The target is the phenylalanine--tRNA ligase alpha subunit from Desulfovibrionaceae.

Target sequence: MDNVKVQLENGDILEFSGELLSTASREVDHDARRSTVFEYRLFRRVDGEYLLVLDSYEKVRVRHFHLHFTALSDVQDYVSHDKGNEPLVRELFGAFHPGDDTEG

Starting minibinder: LNLYEMGLNDAEVREVERAVDRVNRVLDRGGTLSEAFAIVDEAAARLPDLDTPEVKAAIMQLRRAGGKPFSFAQ

Co-folded model of the target and the binder:
């Protein structure tokens, strides 16, 4: 377990003990001059919760989101819900076995 | 999180705030993640500019004060 620091939208830093399980990113092109890059980071906190950190990069603006889950399957469902995320889901969850919970 | 800074107009902000309230009610009664997704999908169907990963994250992150984890299987 490591000391993790995550940037929050309000300028604060979320700090916790945990471990980075995986990261993945996806670029969405809106037109020739406008694109958004989404960066997903999945952490396991020492308290047993999962933290999904979503950073959105659009030109000069970065937006920071974070969501807490108690079950890894809920994180997978959350990321899979966005259409076009299928390759990102494979990248994010393919770096480790999603069934590494009780049932392996 | 300032929804107007995300480029949303008044009607879109109202839809997001309504969706947040509805998602919080799902969490309060121990509902499923699929129920929360349906709420997000309904908002996006009414106002298509809401169909983005950022708006979805804002709805799901802007739950009740205290930032409780989503626990649909407790």
């Amino acid at each position: 377990m490591d000391n993790v620091k995550v940037q929050l939208e309000n300028g604060d830093i979320l700090e916790f003990s945990g471990e980075l399980l995986s990261t993945a990113s996806r670029e969405v092109d809106h037109d020739a001059r406008r694109s958004t890059v989404f960066e997903y980071r999945l952490f396991r906190r020492v308290d047993g919760e999962y933290l999904l950190v979503l950073d959105s990069y659009e030109k000069v603006r970065v937006r920071h989101f974070h969501l807490h889950f108690t079950a890894l399957s809920d994180v997978q469902d959350y990321v899979s819900h966005d259409k076009g995320n299928e390759p990102l889901v494979r990248e994010l969850f393919g770096a480790f076995h999603p069934g590494d919970d009780t049932e392996g | 999180l300032n929804l107007y800074e995300m480029g949303l107009n008044d009607a879109e902000v109202r839809e997001v705030e309504r969706a947040v309230d509805r998602v919080n009610r799902v969490l309060d009664r121990g509902g499923t993640l699929s129920e929360a997704f349906a709420i997000v999908d309904e908002a996006a169907a009414r106002l298509p500019d809401l169909d983005t990963p950022e708006v979805k994250a804002a709805i799901m992150q802007l739950r009740r004060a205290g930032g409780k984890p989503f626990s649909f299987a407790q």

All structures and outcomes here are computational predictions, and none has been checked by experiment.

The first mutant, Leu47Tyr + Lys68Arg + Pro69Ala, ranks higher than the starting design and becomes the incumbent. Binder positions 47 and 68 lie in loops and make no steady contact with the target before or after. Pro69 rests against the target's Glu49 and His68, while the smaller alanine keeps only His68. The contacts do not explain the gain, although replacing proline may give the loop useful freedom.

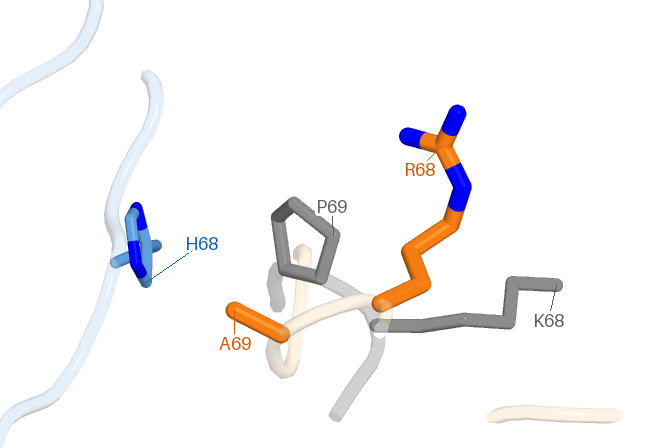
Pro69Ala and Lys68Arg near target His68, with old side chains in gray, new ones in orange and target residues in blue. Each close-up shows one of several predicted models, with close polar atoms joined by dashes; only those that persist from model to model count as bonds in the text.

With Leu1Met + Asp41Glu + Glu54Tyr + Ser71Thr, predicted binding is sharply reduced, and the binder cannot be placed reliably. In the incumbent, Glu54 of helix 3 lies across target Phe38 and Phe65 and hydrogen-bonds to Ser56, while Asp41 of helix 2 bonds to target His81. A bulky tyrosine or a longer acid could upset these fits, but the changes cannot be judged separately.

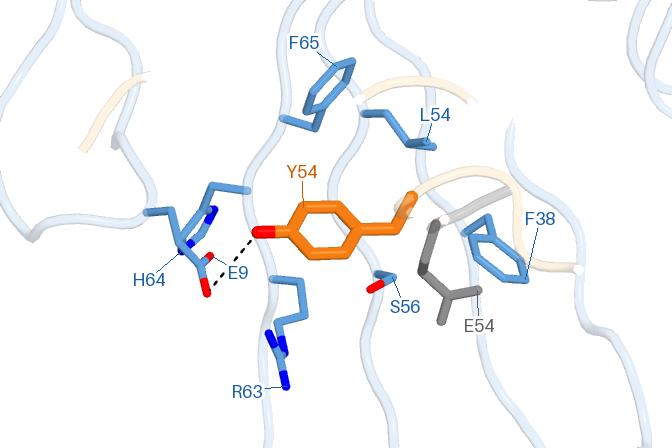
Glu54Tyr with target Phe38, Leu54, Ser56, Arg63 and Phe65.

Ala36Val + Phe37Leu improves predicted binding, and both helix 2 changes are carried forward. Position 36 has no steady target contact with either side chain. Phe37 spans Asp77, Tyr78 and His81 on the target's helix, whereas leucine reaches only His81. Elsewhere, binder Asp41, Met60 and Phe72 gain contact with target His81, Leu67 and Asp74, respectively, so a small resettling of the interface may be responsible.

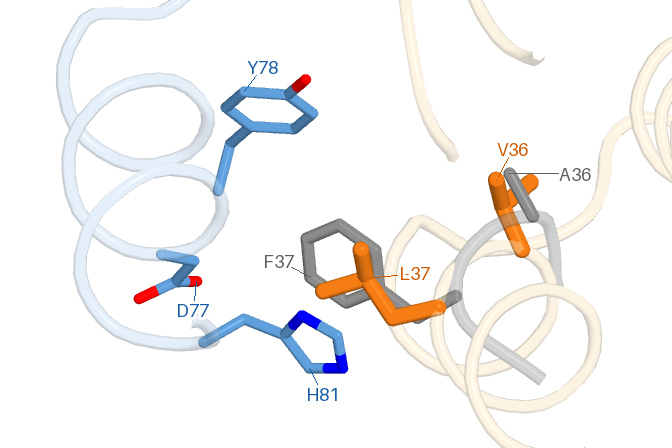
Phe37Leu and Ala36Val beside target Asp77, Tyr78 and His81.

Leu37Val + Phe70Trp + Ser71Asn ranks lower than the incumbent. Valine still touches target His81, and Asn71 adds a hydrogen bond to target Thr70. Trp70 preserves the loop's backbone bonds to target His68 and Thr70 and its contact with Phe69, but loses Leu67. The larger ring may fit this nonpolar patch less well.

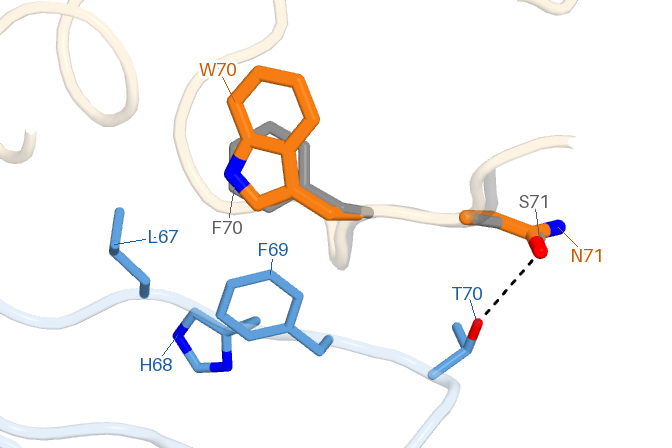
Phe70Trp and Ser71Asn with target Leu67, His68, Phe69 and Thr70.

Glu5Met + Leu33Thr + Asp41Glu ranks far lower. Met5 retains the backbone bond to target Arg63, and Glu41 still bonds to His81. Thr33, however, trades leucine's broad contact with target Asp74, Asp77 and Tyr78 for a hydrogen bond to Asp74, plausibly a poor exchange at an exposed site where water competes. Although binder Leu37 picks up Asp77 and Tyr78, binder Lys56 loses its bond to His81.

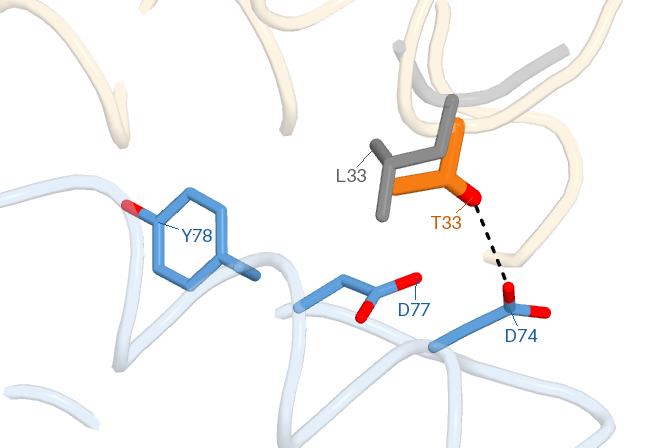
Leu33Thr next to target Asp74, Asp77 and Tyr78.

Predicted binding is greatly reduced for Leu37Glu + Glu54Gly + Ala57Asp, which has no dependable docked arrangement. Glycine removes the side chain that covers target Phe38 and Phe65, and tends to weaken a helix. Asp57 puts a charge where alanine sits snugly against Phe65, and Glu37 adds another near the target's acidic helix. Any of these could be costly.

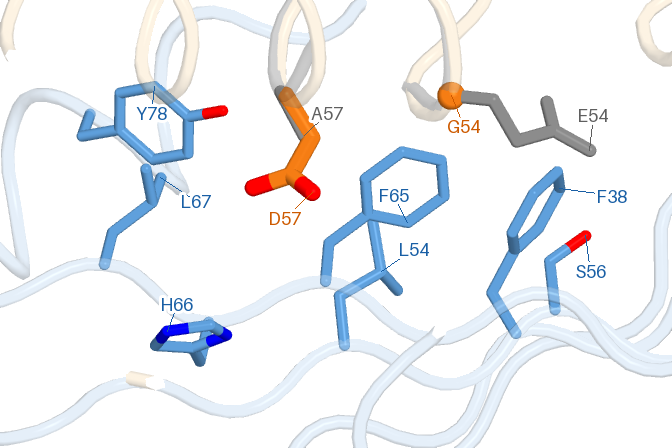
Glu54Gly and Ala57Asp overlaid on the incumbent's pose, with target Phe38, Ser56, Phe65 and Tyr78.

The mutant Glu54Arg + Gln61Phe ranks lower. Arginine keeps the contacts of Glu54 and adds a salt bridge to target Glu58. Phe61, also in helix 3, lies against target Phe65 and His66 but gives up glutamine's hydrogen bond to the His66 backbone. The contacts offer no clear explanation, and the new salt bridge does not ensure a better prediction.

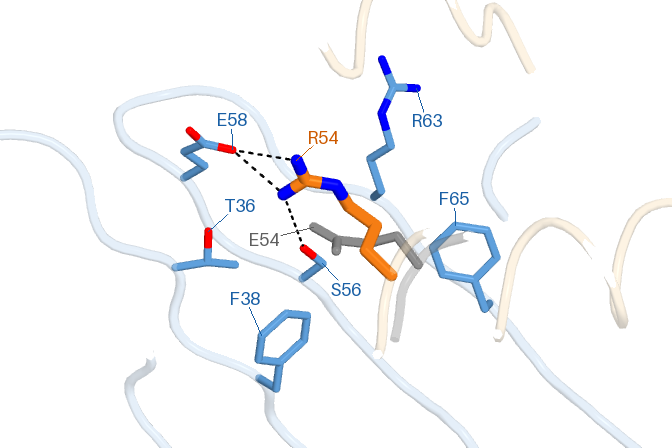
Glu54Arg among target Phe38, Ser56, Glu58, Arg63 and Phe65.

Lys56Leu + Arg68Val + Phe70Arg + Phe72Arg strongly reduces predicted binding. In the incumbent, Lys56 of helix 3 hydrogen-bonds to the target's Tyr78 backbone and His81 and forms a salt bridge with Asp82. Leucine keeps only a nonpolar contact with Tyr78. Neither new arginine engages the target steadily, so the loop's aromatic contacts with target Phe69 vanish along with the backbone bonds from position 70. Two separate anchors appear to be lost at once.

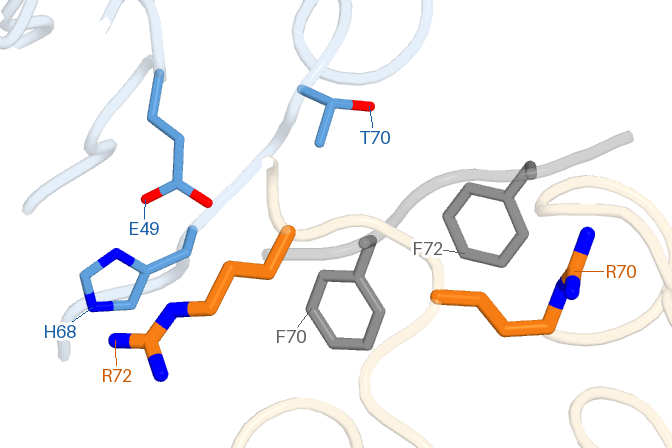
Phe70Arg and Phe72Arg, the old binder overlaid on the new pose, with target Glu49, His68 and Thr70.

Leu8Ala + Leu37Phe + Ala58Val + Phe72Leu ranks below the incumbent. Phe37 regains target Asp77 and Tyr78, Val58 settles against Phe65, and position 8 remains out of contact. Leu72, though, loses phenylalanine's hold on target Phe69 and Asp74. That loss is a plausible cause, as is a smaller side chain at 8 weakening the binder's own fold.

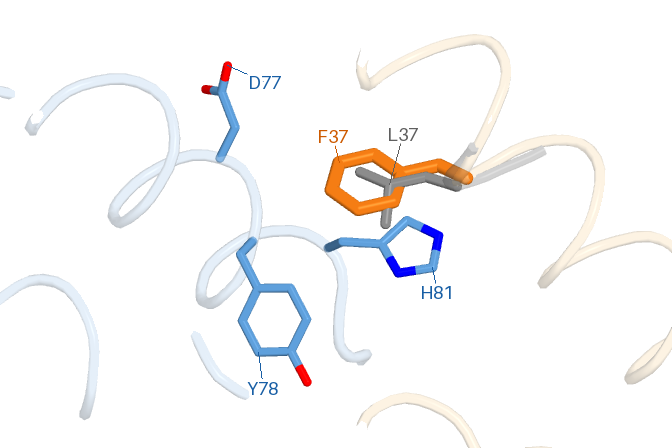
Leu37Phe beside target Asp77, Tyr78 and His81.

For Leu33Gly + Val40Ile + Pro53Lys + Phe72Leu, predicted binding is much reduced and the pose is uncertain. Binder Leu33 and Phe72 both meet target Asp74 in the incumbent, so shrinking them together probably hollows out that end of the interface. Lys53 also puts a long, charged chain where proline lies compactly against target Phe38.

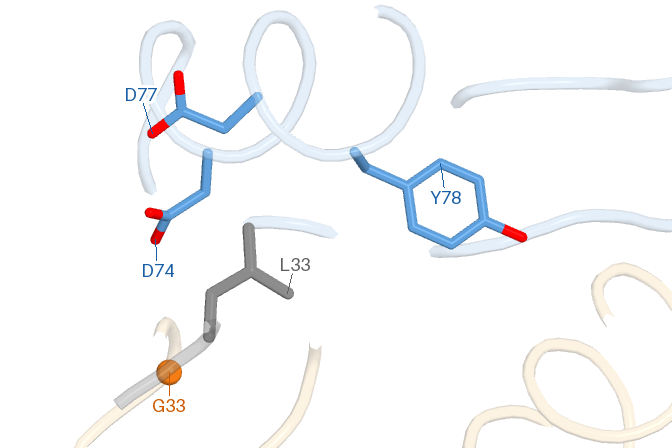
Leu33Gly overlaid on the incumbent's pose, with target Asp74, Asp77 and Tyr78.

Leu37Ala + Pro53Ala + Lys56Gln also ranks far lower, with no trustworthy model of the complex. The alanines offer less surface to target His81 and Phe38. Glutamine can donate hydrogen bonds, but it is shorter than lysine and lacks the charge to pair with target Asp82, which may matter here.

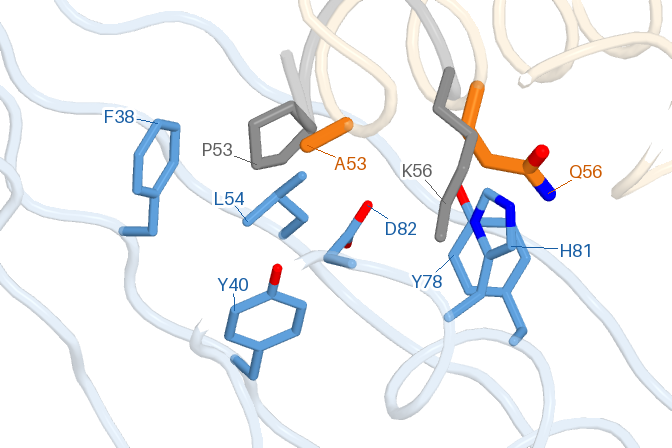
Lys56Gln and Pro53Ala overlaid on the incumbent's pose, with target Phe38, Tyr78, His81 and Asp82.

Leu1Val + Met6Ser + Asp41Glu + Pro53Met brings a large reduction in predicted binding, and the binder shifts on the target. Val1 loses target Phe65, while Ser6 leaves Arg63 for Phe65 and the His64 backbone. Met53 touches target Phe38 and Asp82, but Glu41 abandons His81 and only grazes Lys83. Binder Lys56 also loses its bond to His81, so the new contacts seem a poor substitute for the old.

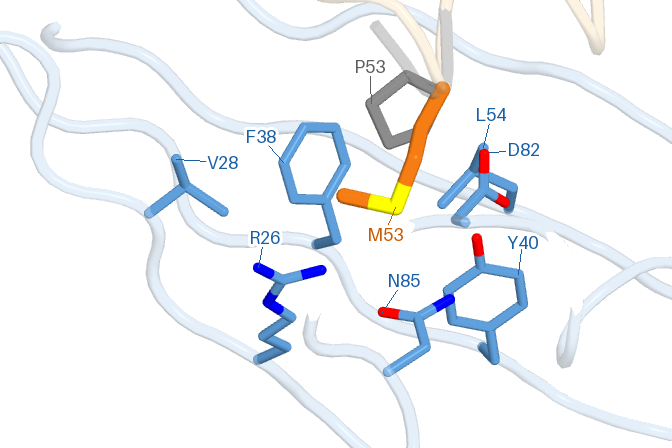
Pro53Met with target Phe38, Tyr40, Leu54 and Asp82.

Leu33Met + Ala69Gly ranks lower. Methionine keeps target Asp74 and reaches Phe69, but lets go of Asp77 and Tyr78. Glycine forfeits the contacts that alanine makes in the incumbent with target Glu49, His68 and Phe69. Both changes add flexibility, which may raise the cost of settling onto the target.

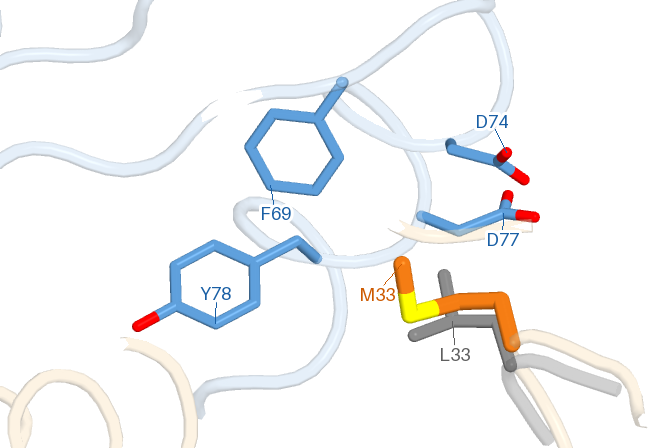
Leu33Met near target Phe69, Asp74, Asp77 and Tyr78.

Predicted binding is reduced by Gly67Asn + Phe70Glu. Asn67 has no steady contact, and Glu70 only brushes target His68, losing the backbone bonds and the nonpolar contacts with Leu67 and Phe69. The neighboring binder Ala69 comes away too. A carboxylate probably suits this patch poorly, and the loop may also depend on glycine's freedom to turn.

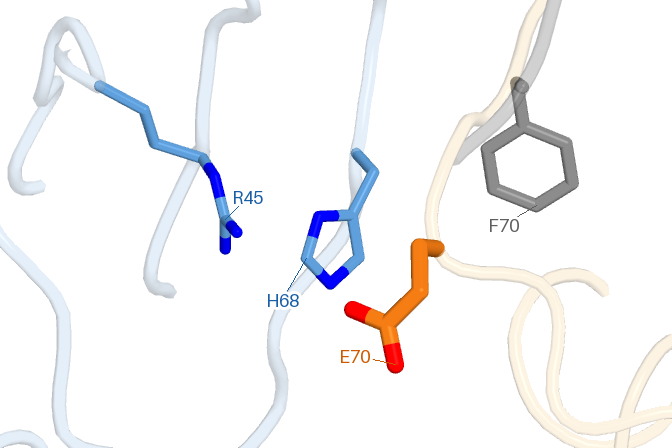
Phe70Glu, the old binder overlaid on the new pose, with target Arg45 and His68.

Lys56Glu + Phe70Tyr ranks far below the incumbent and yields no reliable pose. Tyrosine adds only a hydroxyl to the loop's ring, whereas Glu56 turns the salt-bridge partner of target Asp82 into a like charge and cannot donate lysine's hydrogen bonds. The charge reversal is the likelier cause, though it is not tested alone.

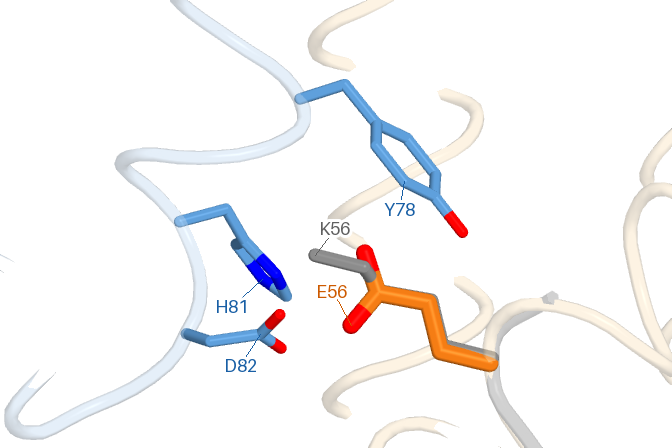
Lys56Glu overlaid on the incumbent's pose, with target Tyr78, His81 and Asp82.

With Leu1Ile + Glu5Asp + Leu37Phe + Gln61Met, predicted binding is improved, and the mutant becomes the incumbent. Ile1 keeps target Phe65, Asp5 keeps the backbone bond to Arg63, and Phe37 again spans Asp77, Tyr78 and His81. Met61 exchanges glutamine's hydrogen bond for nonpolar contact with target His66 while staying against Phe65. Broader packing may account for the gain, but Phe37 and similar contacts at 61 also occur in lower-ranking mutants, so no single change earns the credit.

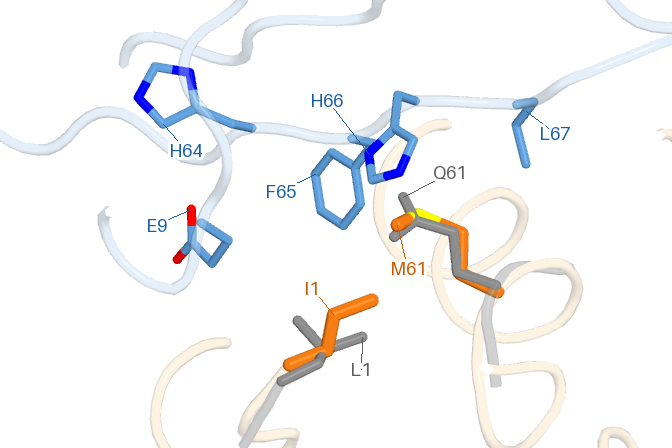
Gln61Met and Leu1Ile with target His64, Phe65, His66 and Leu67.

This last mutant is the best design overall, ranking far higher than the start with a confidently predicted interface. Its net changes are Leu1Ile + Glu5Asp + Ala36Val + Leu47Tyr + Gln61Met + Lys68Arg + Pro69Ala.

Final sequence: INLYDMGLNDAEVREVERAVDRVNRVLDRGGTLSEVFAIVDEAAARYPDLDTPEVKAAIMMLRRAGGRAFSFAQ

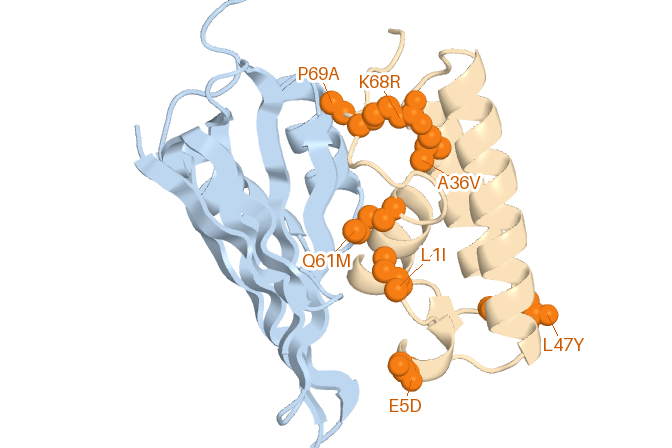
The final complex, with the target in pale blue, the binder in pale orange and side chains that differ from the start as orange spheres.

The predictions favor a binder that covers the target's exposed aromatic residues and supplies well-placed polar partners, though every position is judged from combined changes. Against the target's helix, they favor Leu33 and either phenylalanine or leucine at 37, with the short Asp41 bonding to target His81 and the positive Lys56 linking Tyr78, His81 and Asp82. Over the target's strands, they favor compact Pro53 and Ala57, Glu54 bonding to target Ser56, and nonpolar side chains such as Ile1, Met60 and Met61 around target Phe65 and Leu67. In the binder's final loop, Ala69, Phe70 and Phe72 gather around target Phe69, with the backbone at 70 bonded to target His68 and Thr70.

Removing the positive charge at 56, lengthening Asp41, shrinking Leu33 and putting charges in place of the loop's phenylalanines all accompany lower predicted binding. An added hydrogen bond or salt bridge is not enough to offset such risks: the higher-ranking designs keep these anchors and adjust the packing around them.